Student: This site on a bacterial RelE/ParE family toxin, from a type II toxin-antitoxin system, mixes greasy side chains with arginines and acids. How can a minibinder cover the oily parts while accommodating the charges?

The target sequence is MNGIVRRRASARRDLVMNARYFAREAGFTVANRFLDAVETTLDQLARQPGLGTRYELESDVVGELRVFPVTRFRKHLIFYRSIDGGIELVRVLHGAREIHPLLAKEFGIDDTVPDADE

The starting binder is MDEKKKKEIEKKIFKIYIAILLELEKEIRRSGKKKPKGDLELAKFQFRLMVRAFMPELSEEDLEEYEEELMELVKEVIEEEEKKKKKKKKKK

Predicted starting complex, target first:
Amino acid sequence: MNGIVRRRASARRDLVMNARYFAREAGFTVANRFLDAVETTLDQLARQPGLGTRYELESDVVGELRVFPVTRFRKHLIFYRSIDGGIELVRVLHGAREIHPLLAKEFGIDDTVPDADE
Amino acid sequence: MDEKKKKEIEKKIFKIYIAILLELEKEIRRSGKKKPKGDLELAKFQFRLMVRAFMPELSEEDLEEYEEELMELVKEVIEEEEKKKKKKKKKK
Repeated sequence: MNGIVRRRASARRDLVMNARYFAREAGFTVANRFLDAVETTLDQLARQPGLGTRYELESDVVGELRVFPVTRFRKHLIFYRSIDGGIELVRVLHGAREIHPLLAKEFGIDDTVPDADE
Repeated sequence: MDEKKKKEIEKKIFKIYIAILLELEKEIRRSGKKKPKGDLELAKFQFRLMVRAFMPELSEEDLEEYEEELMELVKEVIEEEEKKKKKKKKKK
């Protein structure tokens, strides 16, 4: 049995919205390939949660957030964290988006840039 | 419920979501008018119709949960299409 993959509601919506983009632009065959690629990548991450690179948010609440690209759809990034027995899928975001504010909002973190002492 | 069966159900649900959302965006582009309440009600009707046709075994409780998720997706698509219209208007 592969490890557990728990999906946040926001991540589920990301999957649908990303697949909708592919369905519109390239047809349902490509949209299905994207969803299958996400599932393949998540199975890999559930077996080896340390594969992704740490993604730093300025808060102790988040814990250890990691990022890893979707196989064959590498502009789409999987944000996840380890849980007992597997991973939790937090978000699936296109790399061109403003990722830091979206993740801060996801965790309820104030993303205001600290004042520089100048 | 069997984990394999649950994955198959959700795969079908996602396909239904995508079909509804694509038709919604086409209608928004074609009509040029914003009808958010009407768009939400139509999506609900379409979702229930498709679920009854393709997945009669789905409980009403599960249907309502998936329907609520669809309502959030519909709102997101409406907002996305509004932003696209405003950006096109501002171009040269």

Tutor: Its first and third helices lie against the site. All structures here are computed, and the binding outcomes are judged from those models rather than measured.

Student: What happens in the first trial, p.Lys15Pro + p.Glu25Lys?

Tutor: The pair is predicted to be severely damaging, leaving no reliable pose. Binder Glu25 forms salt bridges with target Arg20 and Arg24, which lysine would repel. Binder Lys15 only grazes the target, but proline could disrupt the first helix. Either change could be responsible.

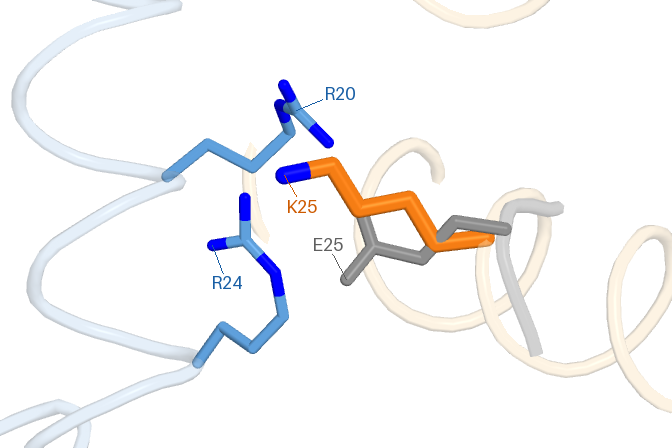
The p.Glu25Lys change, overlaid on the earlier pose near target Arg20 and Arg24, with the old side chain gray, the new one orange and target residues blue. Only one of the repeated predictions is pictured each time, with dashes for its possible hydrogen bonds; the discussion ignores those that don't recur across predictions.

Student: What about p.Phe14Val + p.Glu69Asn?

Tutor: Predicted binding is far weaker, with no dependable placement. Binder Phe14 rests on target Arg12, Leu15 and Val16, while Glu69, in the third helix, pairs with that same arginine. Valine offers less surface and asparagine has no charge, but their effects cannot be separated here.

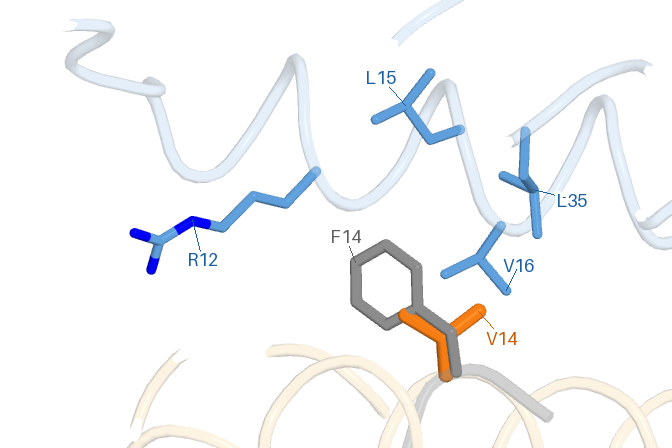
The p.Phe14Val change beside target Arg12, Leu15, Val16 and Leu35.

Student: And p.Glu76Leu?

Tutor: Predicted affinity rises. The glutamate, in the third helix, only brushes target Met17, whereas leucine lies against both Met17 and Arg13. Arginine has a hydrocarbon stem beneath its charged tip, so added nonpolar contact may explain the gain. This becomes the best design so far.

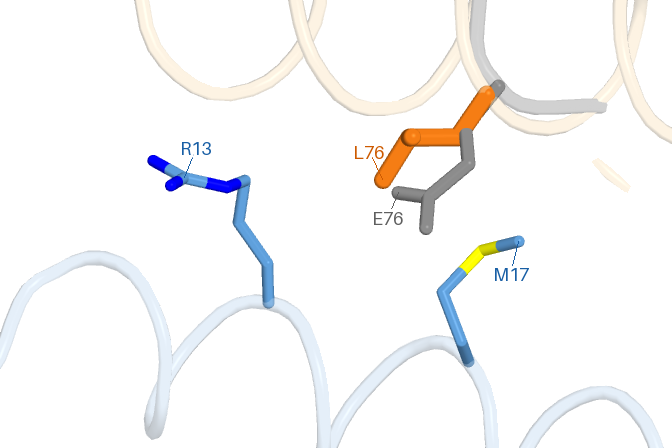
The p.Glu76Leu change beside target Arg13 and Met17.

Student: How does p.Lys15Ile + p.Leu21Lys compare with that?

Tutor: It is strongly disfavored by the calculation, and the pose becomes uncertain. Binder Lys15 hardly reaches target Asn32, but Leu21 leans on target Arg20, where lysine would bring like charges together. That is a plausible cause, though isoleucine may contribute.

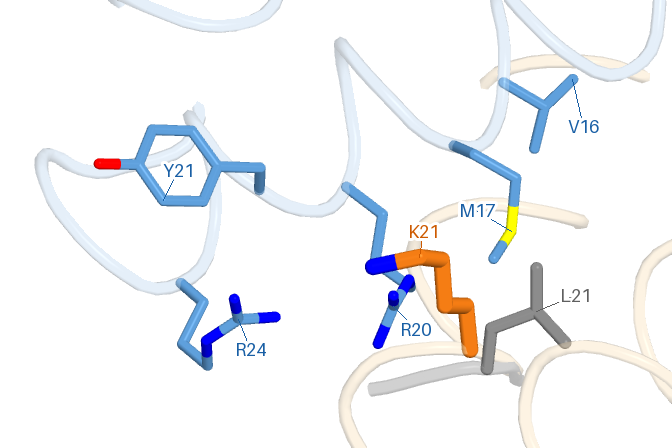
The p.Leu21Lys change, overlaid on the earlier pose near target Val16, Met17, Arg20, Tyr21 and Arg24.

Student: What does p.Leu73Gln do?

Tutor: Predicted affinity falls sharply. Glutamine touches the same target residues as leucine, Arg13, Val16 and Met17, though binder Val77 loses contact with target Arg20. The likely cost is burying a polar amide against greasy side chains that cannot satisfy its hydrogen bonds.

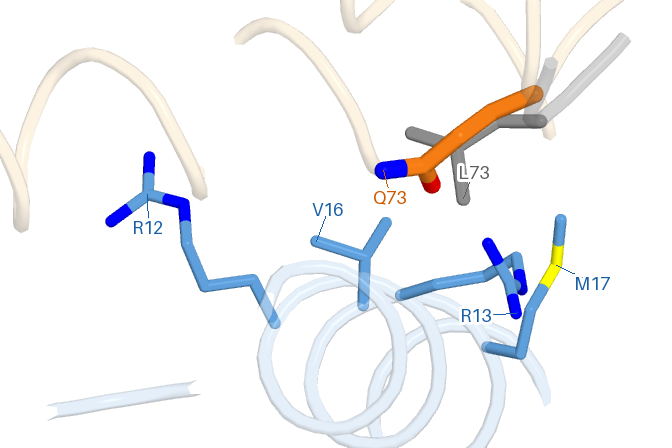
The p.Leu73Gln change beside target Arg12, Arg13, Val16 and Met17.

Student: And p.Lys15Leu + p.Arg52Ala?

Tutor: Together they are predicted to be advantageous. Where lysine skims target Asn32, leucine settles against target Phe28, a suitable nonpolar partner. Binder Lys7 also gains a salt bridge to target Asp43, and binder Lys11 a hydrogen bond to Asn32. Position 52, in the second helix, has no consistent target contact either way, but an indirect effect is possible, so neither change gets sole credit. Both join Leu76 in the best design so far.

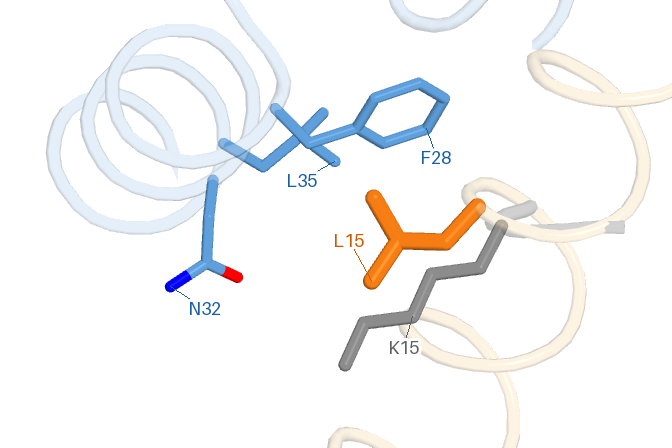
The p.Lys15Leu change beside target Phe28, Asn32 and Leu35.

Student: What comes of p.Glu72Leu?

Tutor: It is predicted to be harmless, with no gain. Leucine rests on target Arg13, which glutamate scarcely reaches, but binder Leu76 loses its contact with that arginine. One contact seems to replace another, and Glu72 stays.

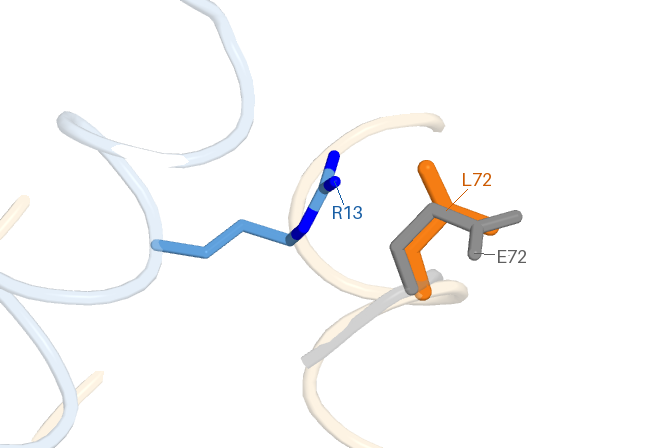
The p.Glu72Leu change beside target Arg13.

Student: How about p.Ile18Ala?

Tutor: That is predicted to be very harmful, and no convincing pose remains. Binder Ile18, in the first helix, nestles among target Ala19, Arg20 and Phe28. Alanine's lone methyl group probably leaves that space underfilled.

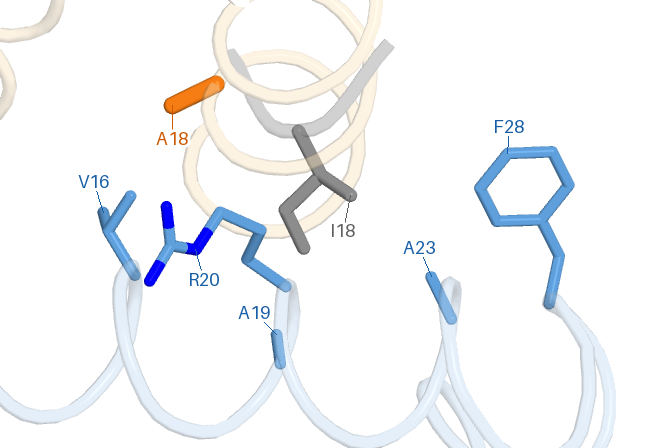
The p.Ile18Ala change beside target Val16, Ala19, Arg20, Ala23 and Phe28.

Student: And p.Ile18Val?

Tutor: Valine is predicted to be tolerated. It keeps isoleucine's three partners, suggesting that a branched side chain one carbon smaller suffices. Binder Lys11 and Leu15 gain packing around target Asn32, while binder Glu25 packs less against target Arg24. With no net advantage, Ile18 stays.

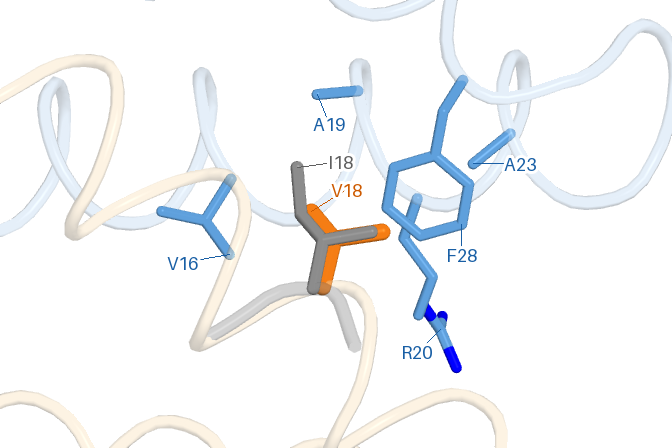
The p.Ile18Val change beside target Val16, Ala19, Arg20, Ala23 and Phe28.

Student: What about p.Arg29Asp?

Tutor: Predicted binding is essentially unchanged. Binder Arg29 sits near the like charge of target Arg24, and aspartate removes that proximity without forming a lasting contact. Perhaps water already screens the repulsion. The change is not kept.

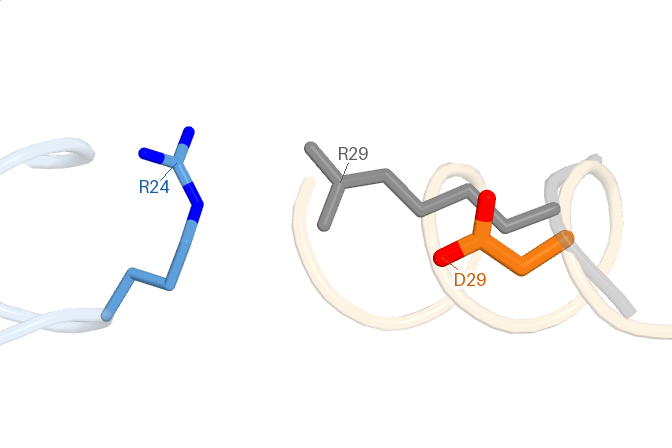
The p.Arg29Asp change beside target Arg24.

Student: What happens with p.Ile18Trp?

Tutor: Predicted affinity drops steeply, with no trustworthy pose. The space isoleucine occupies among target Ala19, Arg20 and Phe28 is probably too tight for two fused rings. Taken with alanine and valine, this suggests a preference for medium size.

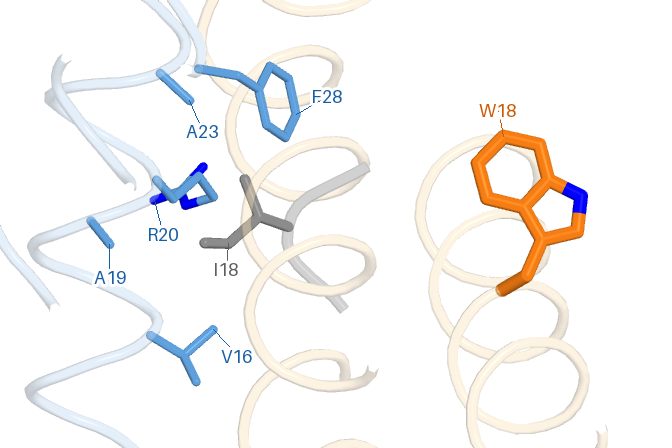
The p.Ile18Trp change, overlaid on the earlier pose near target Val16, Ala19, Arg20, Ala23 and Phe28.

Student: And p.Glu10Arg + p.Leu76Asp?

Tutor: The calculation rates the pair about level with the best design so far. Binder position 10 trades a salt bridge with target Arg12 for one with target Glu39, and also lies against target Arg7 despite their like charges. Asp76 only grazes target Arg13 and Met17, giving up leucine's packing on Arg13. Gains and losses may cancel, and neither change is kept.

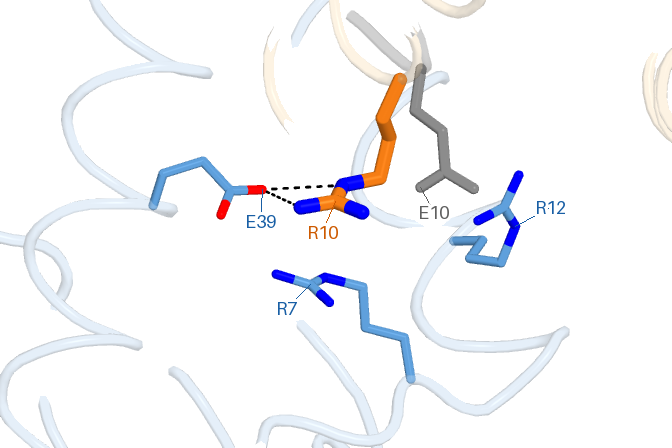
The p.Glu10Arg change beside target Arg7, Arg12 and Glu39.

Student: What does p.Leu76Asp do alone?

Tutor: It is predicted to be tolerated. Aspartate forms a salt bridge with target Arg13 in place of leucine's packing, so engaging either the tip or the stem may serve. The original glutamate does neither, though the contacts do not explain why the two acids differ. Leu76 stays.

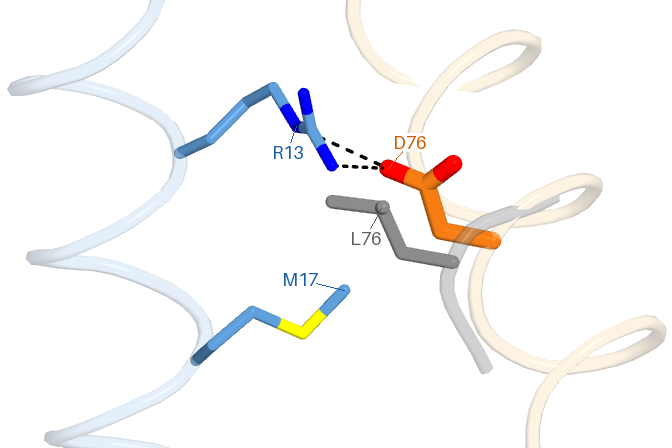
The p.Leu76Asp change beside target Arg13 and Met17.

Student: And p.Phe14Val alone?

Tutor: Predicted binding is weaker. In the best design so far, the ring spans target Arg12, Leu15, Val16 and Leu35. Valine keeps only Val16 and Leu35, apparently too small to cover the patch. The decline is milder than when it accompanies p.Glu69Asn, but the parent designs differ, so Glu69's share remains uncertain.

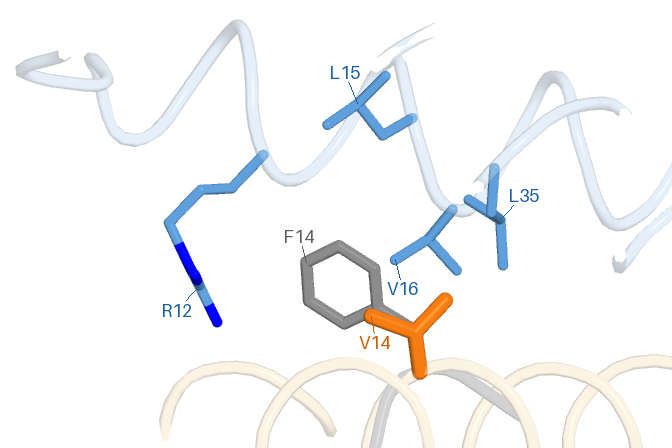
The p.Phe14Val change beside target Arg12, Leu15, Val16 and Leu35.

Student: How does p.Leu22Trp + p.Tyr66Arg fare?

Tutor: It is predicted to be highly damaging, and the binder has no assured placement. Binder Leu22 fits against target Arg20, Ala23, Arg24 and Phe28, where tryptophan may be too bulky. Binder Tyr66 just brushes target Arg12, which a new arginine could repel. Either or both may matter.

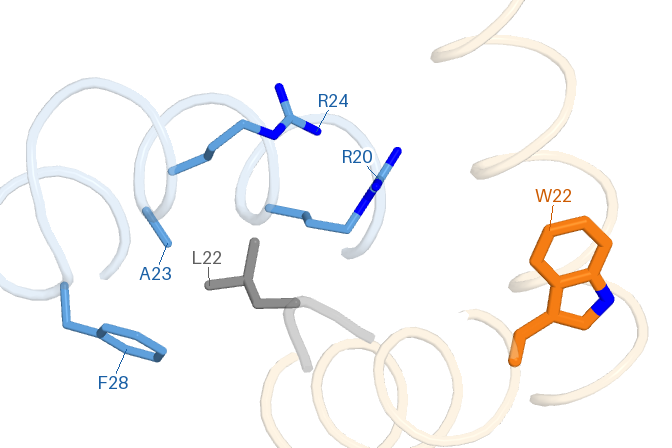
The p.Leu22Trp change, overlaid on the earlier pose near target Arg20, Ala23, Arg24 and Phe28.

Student: What about p.Glu10Ile?

Tutor: Predicted affinity holds roughly steady. Isoleucine makes only glancing contact with target Arg12, losing glutamate's salt bridge, and binder Glu25 and Leu76 lose some packing. The bridge appears dispensable, perhaps because binder Glu69 also pairs with Arg12. Glu10 stays.

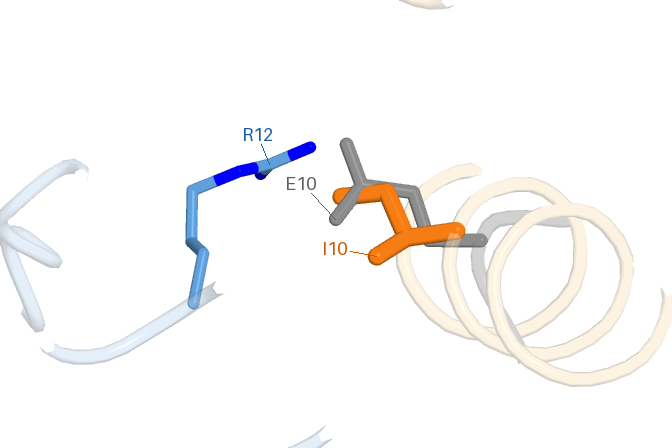
The p.Glu10Ile change beside target Arg12.

Student: Which design is best overall?

Tutor: The one carrying p.Lys15Leu + p.Arg52Ala + p.Glu76Leu. Its predicted binding is far stronger than the starting binder's, and its interface is modelled with confidence.

Its sequence is MDEKKKKEIEKKIFLIYIAILLELEKEIRRSGKKKPKGDLELAKFQFRLMVAAFMPELSEEDLEEYEEELMELVKLVIEEEEKKKKKKKKKK

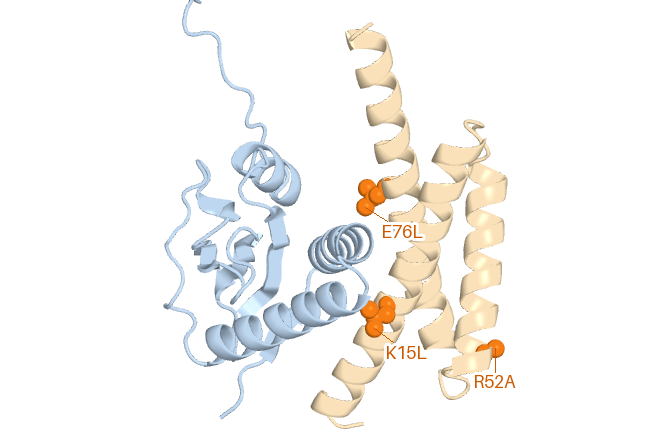
The whole final complex, with the target pale blue, the binder pale orange and side chains that differ from the start as orange spheres.

Student: So what does this target want from a binder?

Tutor: The predictions favor a well-fitted nonpolar core: a broad ring at binder position 14, isoleucine or valine at 18, and leucine at 73 over target Val16 and Met17. Leucines at binder positions 15, 21 and 22 extend it across target Phe28 and the arginine stems, though they are tested only in paired changes. At binder position 76, leucine or aspartate can engage target Arg13.

Around that core, the favored design sets Glu25, Glu69 and Glu80 against target arginines, and Lys7 and Lys11 against target aspartates, while the charges at binder positions 10 and 29 matter little. The predictions argue against shrinking Phe14, putting a tiny or very bulky residue at 18, or placing a polar amide at 73. Less certainly, they disfavor proline in the first helix, extra bulk at 22, and new positive charges facing target Arg12, Arg20 or Arg24.